# Fitting a helical minibinder to a DUF2442 domain

A surface that mixes opposite charges with oily side chains poses an awkward chemical problem. A binder must replace the water around each polar group it covers while also fitting the nonpolar patches between them. The target here, a DUF2442 domain-containing protein from Alphaproteobacteria, presented acidic strands, an arginine-bearing loop and several exposed hydrophobic residues.

Target sequence: MSGTASIRDDDVVSVGRRLPRLAAVEPREGRKLFVRFDDGREKTVDLAPALESRRFYKPLREDDALFRSFRINEYCNAIEWNDELDFSAMWLEALPPAEFTNDDFRSAMEQLDQTLDGMARALELSRRQVAYYAKDRPIPRHVGLAVRYLLEHRHSA

Starting minibinder, 80 residues: MTIRERLERLASEAAEEDSARPQRYAEQLRHFAEQGVPRGSDLMDDLISVLEQMLAQKDPRYARFRPELRELYDRLKREQ

A model of the two together, with the target as the first chain:
């Protein structure tokens, strides 16, 4: 259109952002879901607040088996329970991550290119504690914050 | 009526239903209305997919806005 500007797609402001698409969704404890998008982003989200926000979500609040029975739809743009209940990929994408998880800890080790020993030194924790956080021990808030700090300062180097 | 205005109207009609599926469609339609949908783009493919999902719904609750939905879908497919 304009002959005065040569703009490539990657230089344009985010007009036309695609709907996110789901690659995998797996239930976790309570009403949490692990979500992986088709671009590789992963997070765990907690649906409990959303399930309490509307009366029509009541079956999902009260029936664990029903909650776990969701399916990713044909277009990968939502998870669905039967004909009526669902959450869009876009809505899941906008949720804050649930608490800092063991998966988040393992992902951070990969991004930081750290072994258990390296991570232990960086966090001033024992190797044993790091191994537990990488496996299944709940991550204390201060540990999660420290890991985020390491990730942020890795990129600024 | 512009495509944006049609999307906003459909989204508003879907949002009037007190149930999750129409609320999802309203959310998705508003996403397209807010940012615009370039012709021939991957984003247009996403919009067409949402319209196809809505058209496949046989629930009577969707009958109210299905004619407008079909008209928009047919227009977009014709203009591809």
């Amino acid at each position: 259109m304009s002959g005065t500007a040569s703009i490539r797609d990657d230089d344009v402001v985010s007009v036309g952002r695609r709907l996110p698409r789901l690659a995998a969704v797996e239930p976790r404890e309570g009403r949490k879901l692990f979500v992986r998008f088709d671009d590789g982003r992963e997070k765990t989200v907690d649906l409990a607040p959303a399930l309490e926000s509307r009366r029509f979500y009541k079956p999902l609040r009260e029936d664990d088996a029903l909650f776990r029975s969701f399916r990713i739809n044909e277009y990968c743009n939502a998870i669905e329970w039967n004909d009526e209940l669902d959450f869009s990929a876009m809505w899941l994408e906008a949720l804050p991550p649930a608490e800092f998880t063991n998966d988040d800890f393992r992902s951070a080790m990969e991004q930081l290119d750290q072994t258990l020993d390296g991570m232990a030194r960086a966090l001033e924790l024992s190797r044993r504690q790091v191994a537990y956080y990488a496996k299944d021990r709940p991550i204390p808030r201060h540990v999660g914050l420290a890991v985020r700090y390491l990730l942020e300062h890795r990129h600024s180097a | 009526m512009t495509i944006r205005e049609r999307l906003e109207r459909l989204a508003s009609e879907a949002a009037e239903e007190d149930s999750a599926r129409p609320q999802r469609y309203a959310e998705q339609l508003r996403h397209f209305a807010e940012q615009g949908v370039p012709r021939g783009s991957d984003l247009m493919d996403d919009l067409i997919s949402v319209l196809e999902q809505m058209l496949a719904q046989k629930d009577p609750r969707y009958a109210r806005f299905r004619p407008e939905l079909r008209e928009l879908y047919d227009r977009l497919k014709r203009e591809q």

All structures and all shifts in binding described here were computed, and none was checked by experiment. Each candidate was made from the current lead, the best design up to that point, and compared with it.

## Helix 2 and the surrounding scaffold

The first candidate carried R24D and E27S. Binder R24 had formed salt bridges with target E80 and D86, while E27 had hydrogen-bonded to target S88 and rested against M90 and W91. For binding, the pair was predicted to be harmful, and the starting design remained the current lead. The binder shifted, D24 hydrogen-bonded to target S88, and S27 only grazed M90. The new aspartate also lay near target D86, so repulsion had probably replaced attraction.

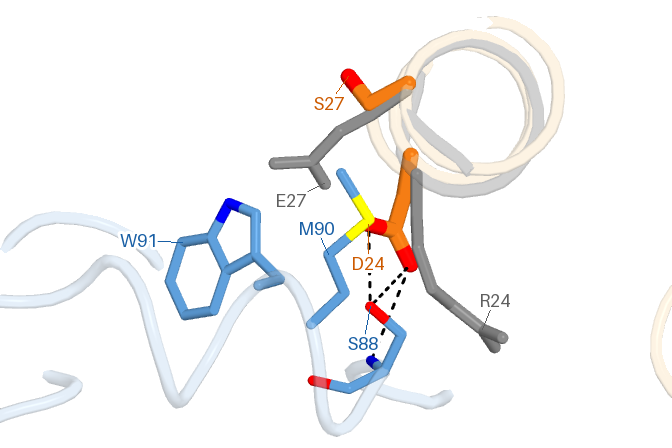
R24D and E27S near target S88, M90 and W91, with the old binder laid onto the new pose; old side chains are gray, new ones orange and target residues blue. Here and below, any dashes link polar atoms that lie close in one sampled model; the description keeps to bonds found in a majority of the models.

Next came R6E in helix 1 and Y73R in helix 4, where neither original residue had steadily touched the target. The predicted outcome was a large improvement, and this candidate became the current lead, carrying both changes forward. The new residues made no steady contact either. Elsewhere, binder Q23 gained a hydrogen bond to target R54, and binder R24 and Q53 gained bonds to target N77, while a few other contacts disappeared. An indirect effect on the fold or charge distribution was possible, but the contacts did not establish a cause.

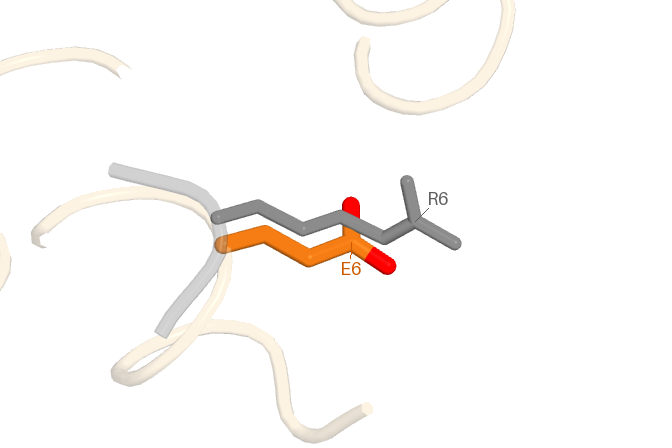
R6E, with no target residue close enough to be drawn.

P38F and L43D altered a binder loop proline that skimmed target S14 and a helix 3 leucine that lay against target G16. Our model suggested that they hindered recognition, and they were dropped. F38 still only skimmed S14, and D43 made glancing contact with target G16, R17 and R18. The aspartate found no salt bridge, so a nonpolar contact may have been surrendered for nothing.

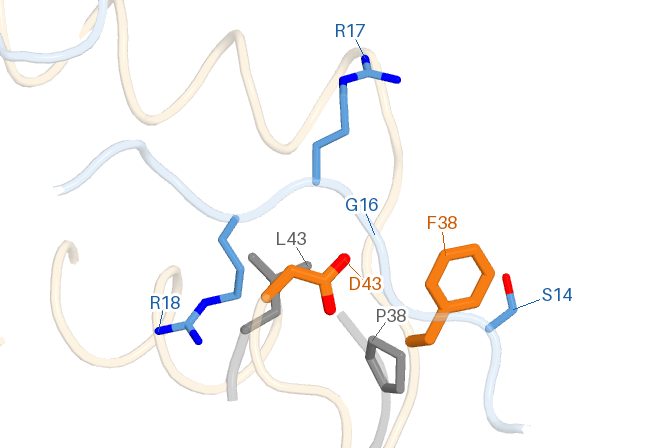
L43D and P38F beside target S14, G16, R17 and R18.

## The faces of helices 2 and 3

Another candidate combined R24L, H31Y and Q53F. Binder R24 had paired with the target's acids, H31 had bonded to the backbone of target R17 beside L19 and M90, and Q53 had touched target Y75 and N77. The set was predicted to be very harmful. No reliable binding arrangement emerged. Leucine cannot form salt bridges and the larger rings may have fitted poorly, but the three effects could not be separated.

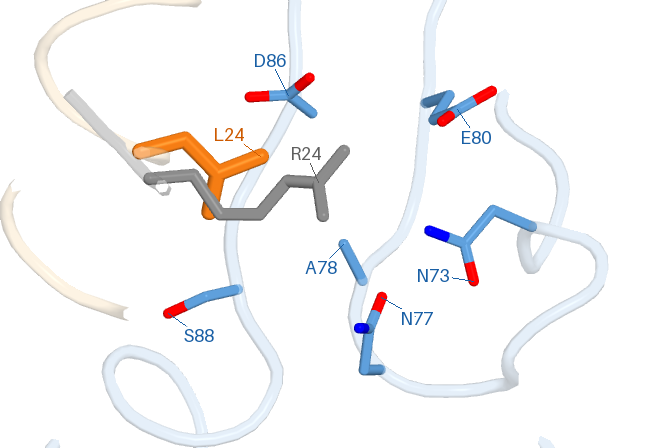
R24L among target N73, N77, A78, E80, D86 and S88.

E27M and D42E were then introduced. Binder E27 had contacted target S88 and M90, and D42 had formed a salt bridge with target R18. The computed outcome was essentially no change, so the current lead stood. M27 gave up the bond to S88 but lay against target M90 and W91, plausibly an even trade of polar for hydrophobic contact. E42 preserved the charge and the salt bridge.

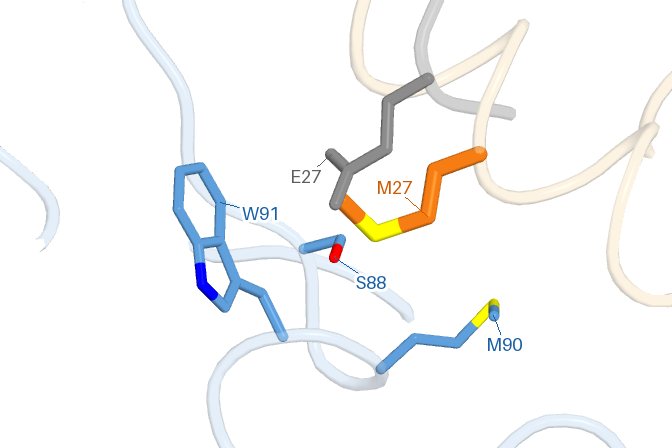
E27M beside target S88, M90 and W91.

F32H and S49W replaced a binder phenylalanine resting on target L19 and a serine at the fringe of target Y75. The model suggested that they severely hindered recognition. It could not place the binder with confidence. Histidine is a more polar partner for leucine, and tryptophan needs far more room than serine, so either could have been responsible.

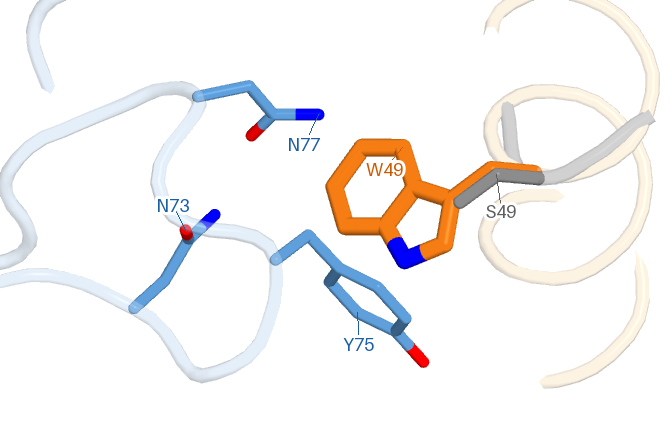
S49W near target N73, Y75 and N77, with the variant laid onto the earlier design's pose.

The next changes were A20P, P38A and V50I. Binder A20 had nestled against target F56, Y57 and L85, whereas P38 and V50 had only brushed target S14 and L19, respectively. For binding, the combination was predicted to be strongly detrimental. P20 kept alanine's neighbors and added target E84, A38 made a backbone hydrogen bond with target V12, and I50 settled against L19. However, binder Q23 and R24 lost their bonds to target R54 and N77. Proline may have disturbed helix 2, offsetting the added contacts.

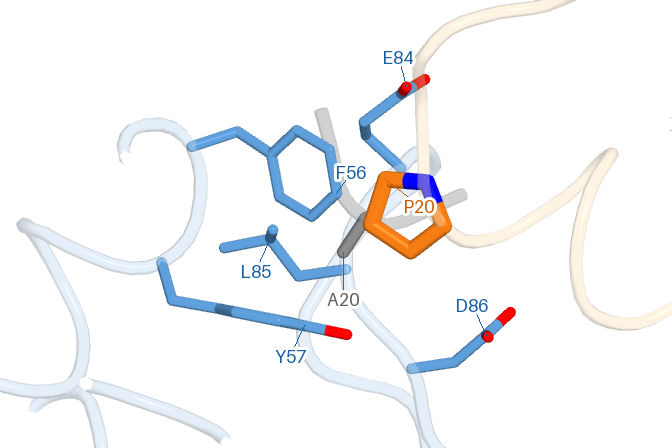
A20P among target F56, Y57, E84, L85 and D86.

R21M, R24Y and D46S removed three binder charges. Both arginines had paired with target E80 and D86, and D46 had engaged target R18 and the backbone of L19. The predicted outcome was a steep decline. No dependable complex was obtained, probably because salt bridges had been removed from two regions of the interface at once.

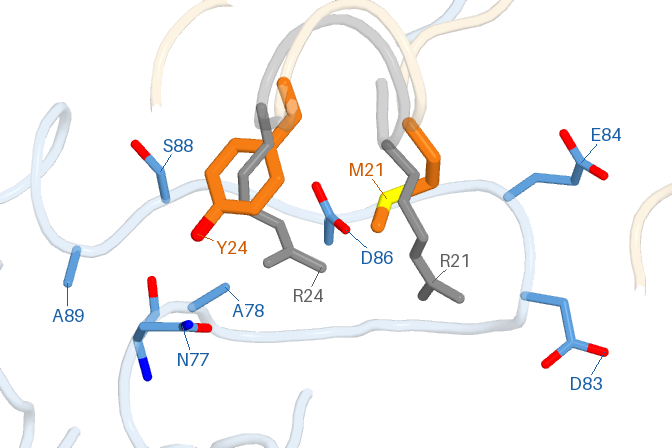
R24Y and R21M near target N77, A78, D83, E84, D86, S88 and A89, with the variant laid onto the earlier design's pose.

Q28V and Q35T both lay in helix 2. Binder Q28 had lightly touched target L19, N77 and M90, while Q35 had met target G16 and bonded to the backbone of R17. Modelling suggested that the pair greatly impaired recognition. V28 made closer contact with L19, but T35 lost the backbone bond, and hydrogen bonds from binder R21, R24 and E27 also vanished. Valine and threonine branch near the backbone and suit helices less well than glutamine, which might explain such widespread losses.

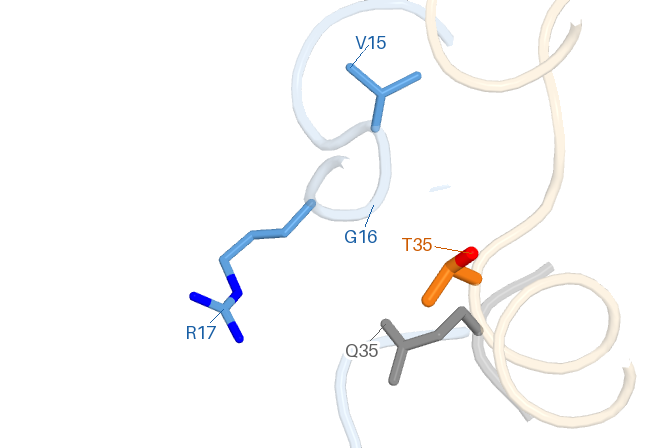
Q35T beside target V15, G16 and R17.

## The acidic patch and its neighbors

In the candidate carrying R24K and R61A, both changes concerned arginines. Binder R24 had reached target N77, E80 and D86, and R61 had paired with target E84. The changes were predicted to be very harmful to binding. K24 kept the bridge to D86 but lost E80 and N77, and A61 had no steady partner. Arginine's broad guanidinium group can engage several groups at once, which lysine apparently could not reproduce, although losing R61 may also have mattered.

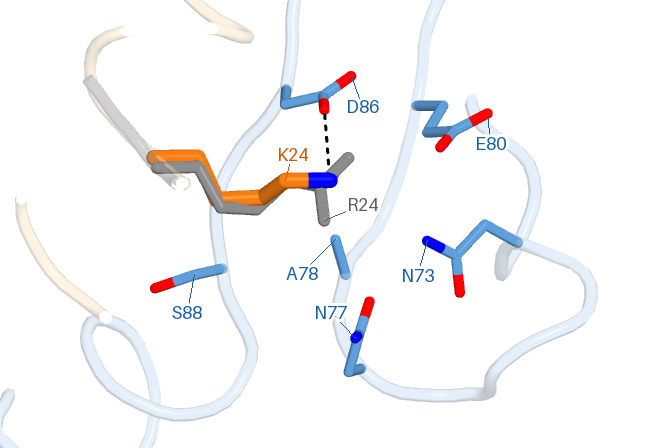
R24K among target N73, N77, A78, E80, D86 and S88.

Q23T, R24T and Q35F followed. These binder positions had supplied, respectively, a hydrogen bond to target R54, the bridges to E80 and D86, and a bond to the R17 backbone. The computed outcome was a sharp decline. The binder's placement became uncertain. Two short threonines probably could not reach the former partners, and the part played by F35 could not be judged.

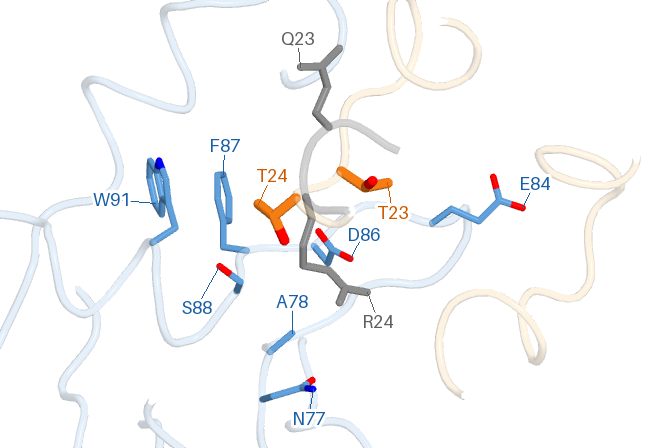
R24T and Q23T near target N77, A78, E84, D86, F87, S88 and W91.

Another candidate brought together Q23K, F32K and D42E, at binder positions that had contacted target R54, L19 and R18, respectively. Our model suggested that recognition was badly hindered. It found no convincing arrangement. Because D42E had been tolerated earlier, the lysines were the likelier cause: one would bring positive charge toward an arginine, and the other would put a charge beside a leucine.

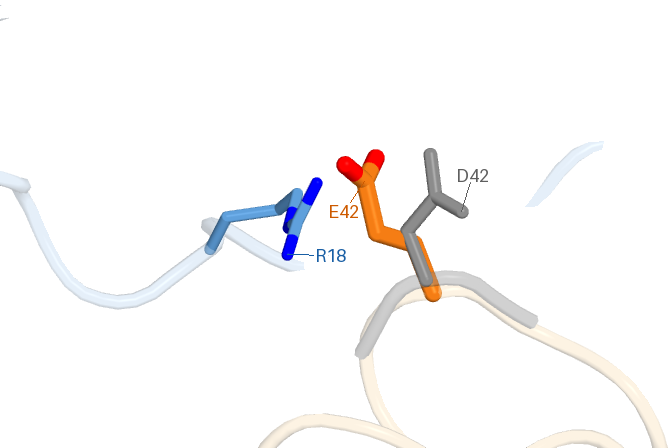
D42E beside target R18, with the variant laid onto the earlier design's pose.

R24K was next combined with Q28S and D46I. Binder R24 had bridged the target's acids, Q28 had made only light contacts, and D46 had engaged target R18 and L19. For binding, this set was predicted to be highly damaging. No trustworthy complex resulted. Isoleucine can provide neither a salt bridge nor a side-chain hydrogen bond, which may have compounded any cost of the lysine.

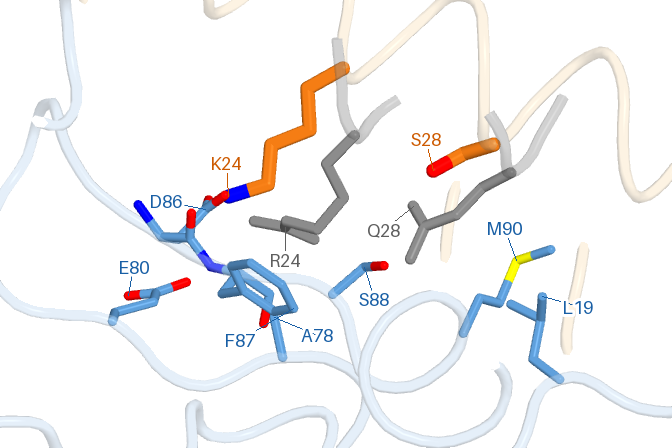
R24K and Q28S near target L19, A78, E80, D86, F87, S88 and M90, with the variant laid onto the earlier design's pose.

## The target's arginine-bearing loop

S19P and D46S replaced a binder loop serine that grazed target F56 and E84 and the aspartate paired with target R18. The predicted outcome was a large decline. The binder had no well-defined position. Losing the acid was a plausible cause even with both helix 2 arginines present, though proline might also have distorted the approach to that helix.

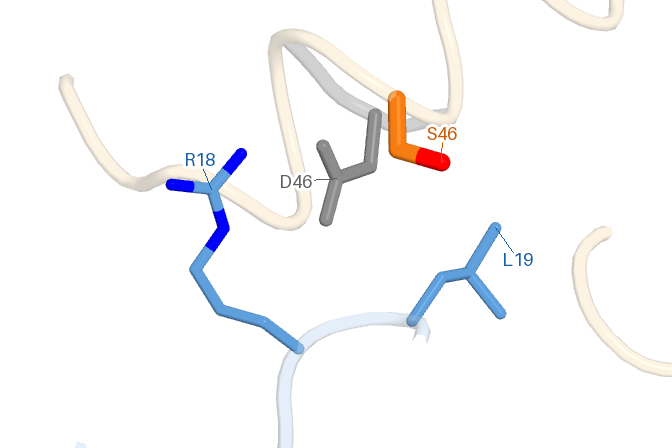
D46S beside target R18 and L19, with the variant laid onto the earlier design's pose.

R24E, H31W and D42N altered the binder's contacts with target E80 and D86, with the R17 backbone, and with R18, respectively. The model suggested that they strongly hindered recognition. Its placement of the binder was unreliable. Glutamate would face two like charges, a likely penalty, while the effects of the bulky tryptophan and neutral asparagine remained unresolved.

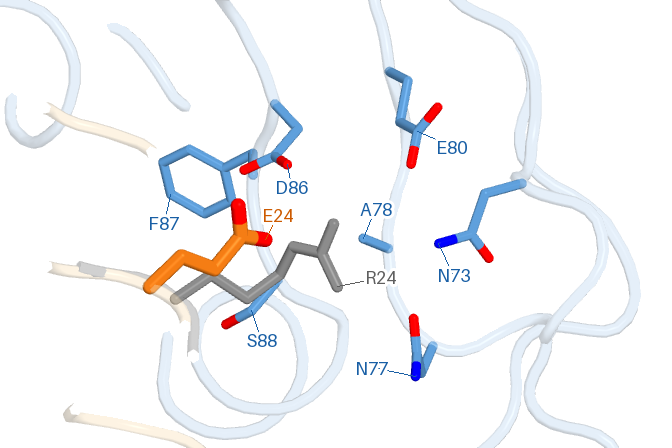
R24E among target N73, N77, A78, E80, D86, F87 and S88, with the variant laid onto the earlier design's pose.

D42A, L43I and L47A all fell in helix 3. Binder D42 had formed a salt bridge with target R18, L43 had lain against target G16, and L47 had lacked a steady target contact. For binding, the set was predicted to be beneficial, and all three changes passed into the current lead. A42 still touched R18, I43 reached both G16 and R17, and A47 stayed off the interface. A closer fit to the loop may have helped while binder D46 continued to pair with R18, but no single change could be credited.

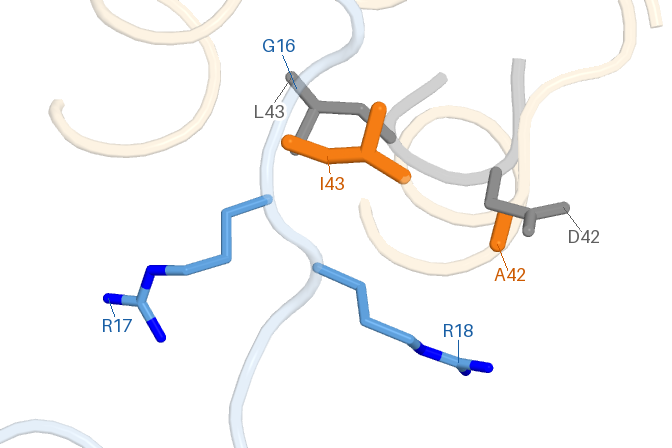
L43I and D42A beside target G16, R17 and R18.

Q35F and A42E were then made. Binder Q35 had bonded to the backbone of target R17, and A42 had rested on target R18. The predicted outcome was no appreciable change, and neither was retained. F35 lay against target G16 and R17 and made backbone hydrogen bonds with S14 and G16, while E42 restored a bridge to R18. Binder D46, however, lost its contacts with target L19, so gains and losses may have cancelled.

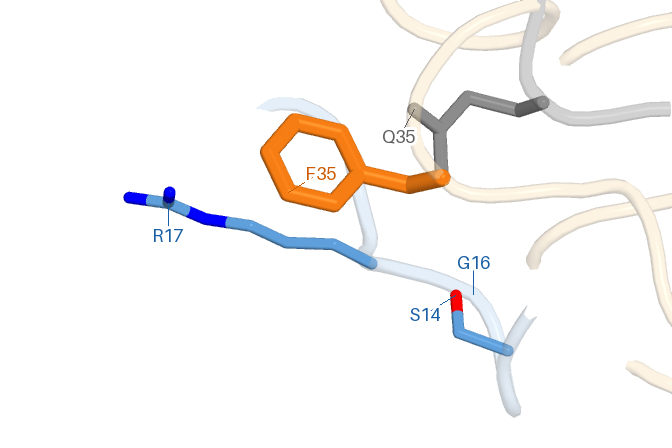
Q35F beside target S14, G16 and R17.

## The whole interface

The best design carried R6E, D42A, L43I, L47A and Y73R. It had a confidently modelled interface and was predicted to bind far better than the start.

Final sequence: MTIREELERLASEAAEEDSARPQRYAEQLRHFAEQGVPRGSAIMDDAISVLEQMLAQKDPRYARFRPELRELRDRLKREQ

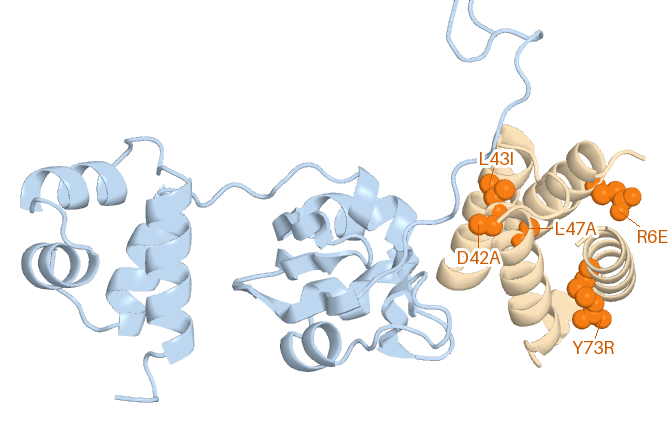
The final complex, with the target pale blue, the binder pale orange and side chains that differ from the start shown as orange spheres.

The predictions favored arginines at binder positions 21 and 24, facing target E80 and D86. Every candidate that replaced R24 fared worse, even with lysine, although each also carried other changes. At the target's loop, they favored aspartate at binder position 46 to pair with R18, whereas a second acid at position 42 appeared optional.

Around these charges, the favored binder had a small A20 against target F56, Y57 and L85, an aromatic F32 against L19, and a nonpolar I43 against G16 and R17. Binder H31 bonded to the target R17 backbone, Q23 to R54, and R61 paired with E84. Positions 27 and 35 seemed more accommodating, accepting methionine and phenylalanine, respectively, in the combinations tried.

The predictions argued against acids facing the target's acidic patch, charged or more polar replacements at binder positions 32 and 43, and proline or branching near the backbone in helix 2. These cautions all came from combined changes, so they remained inferences about what this target prefers.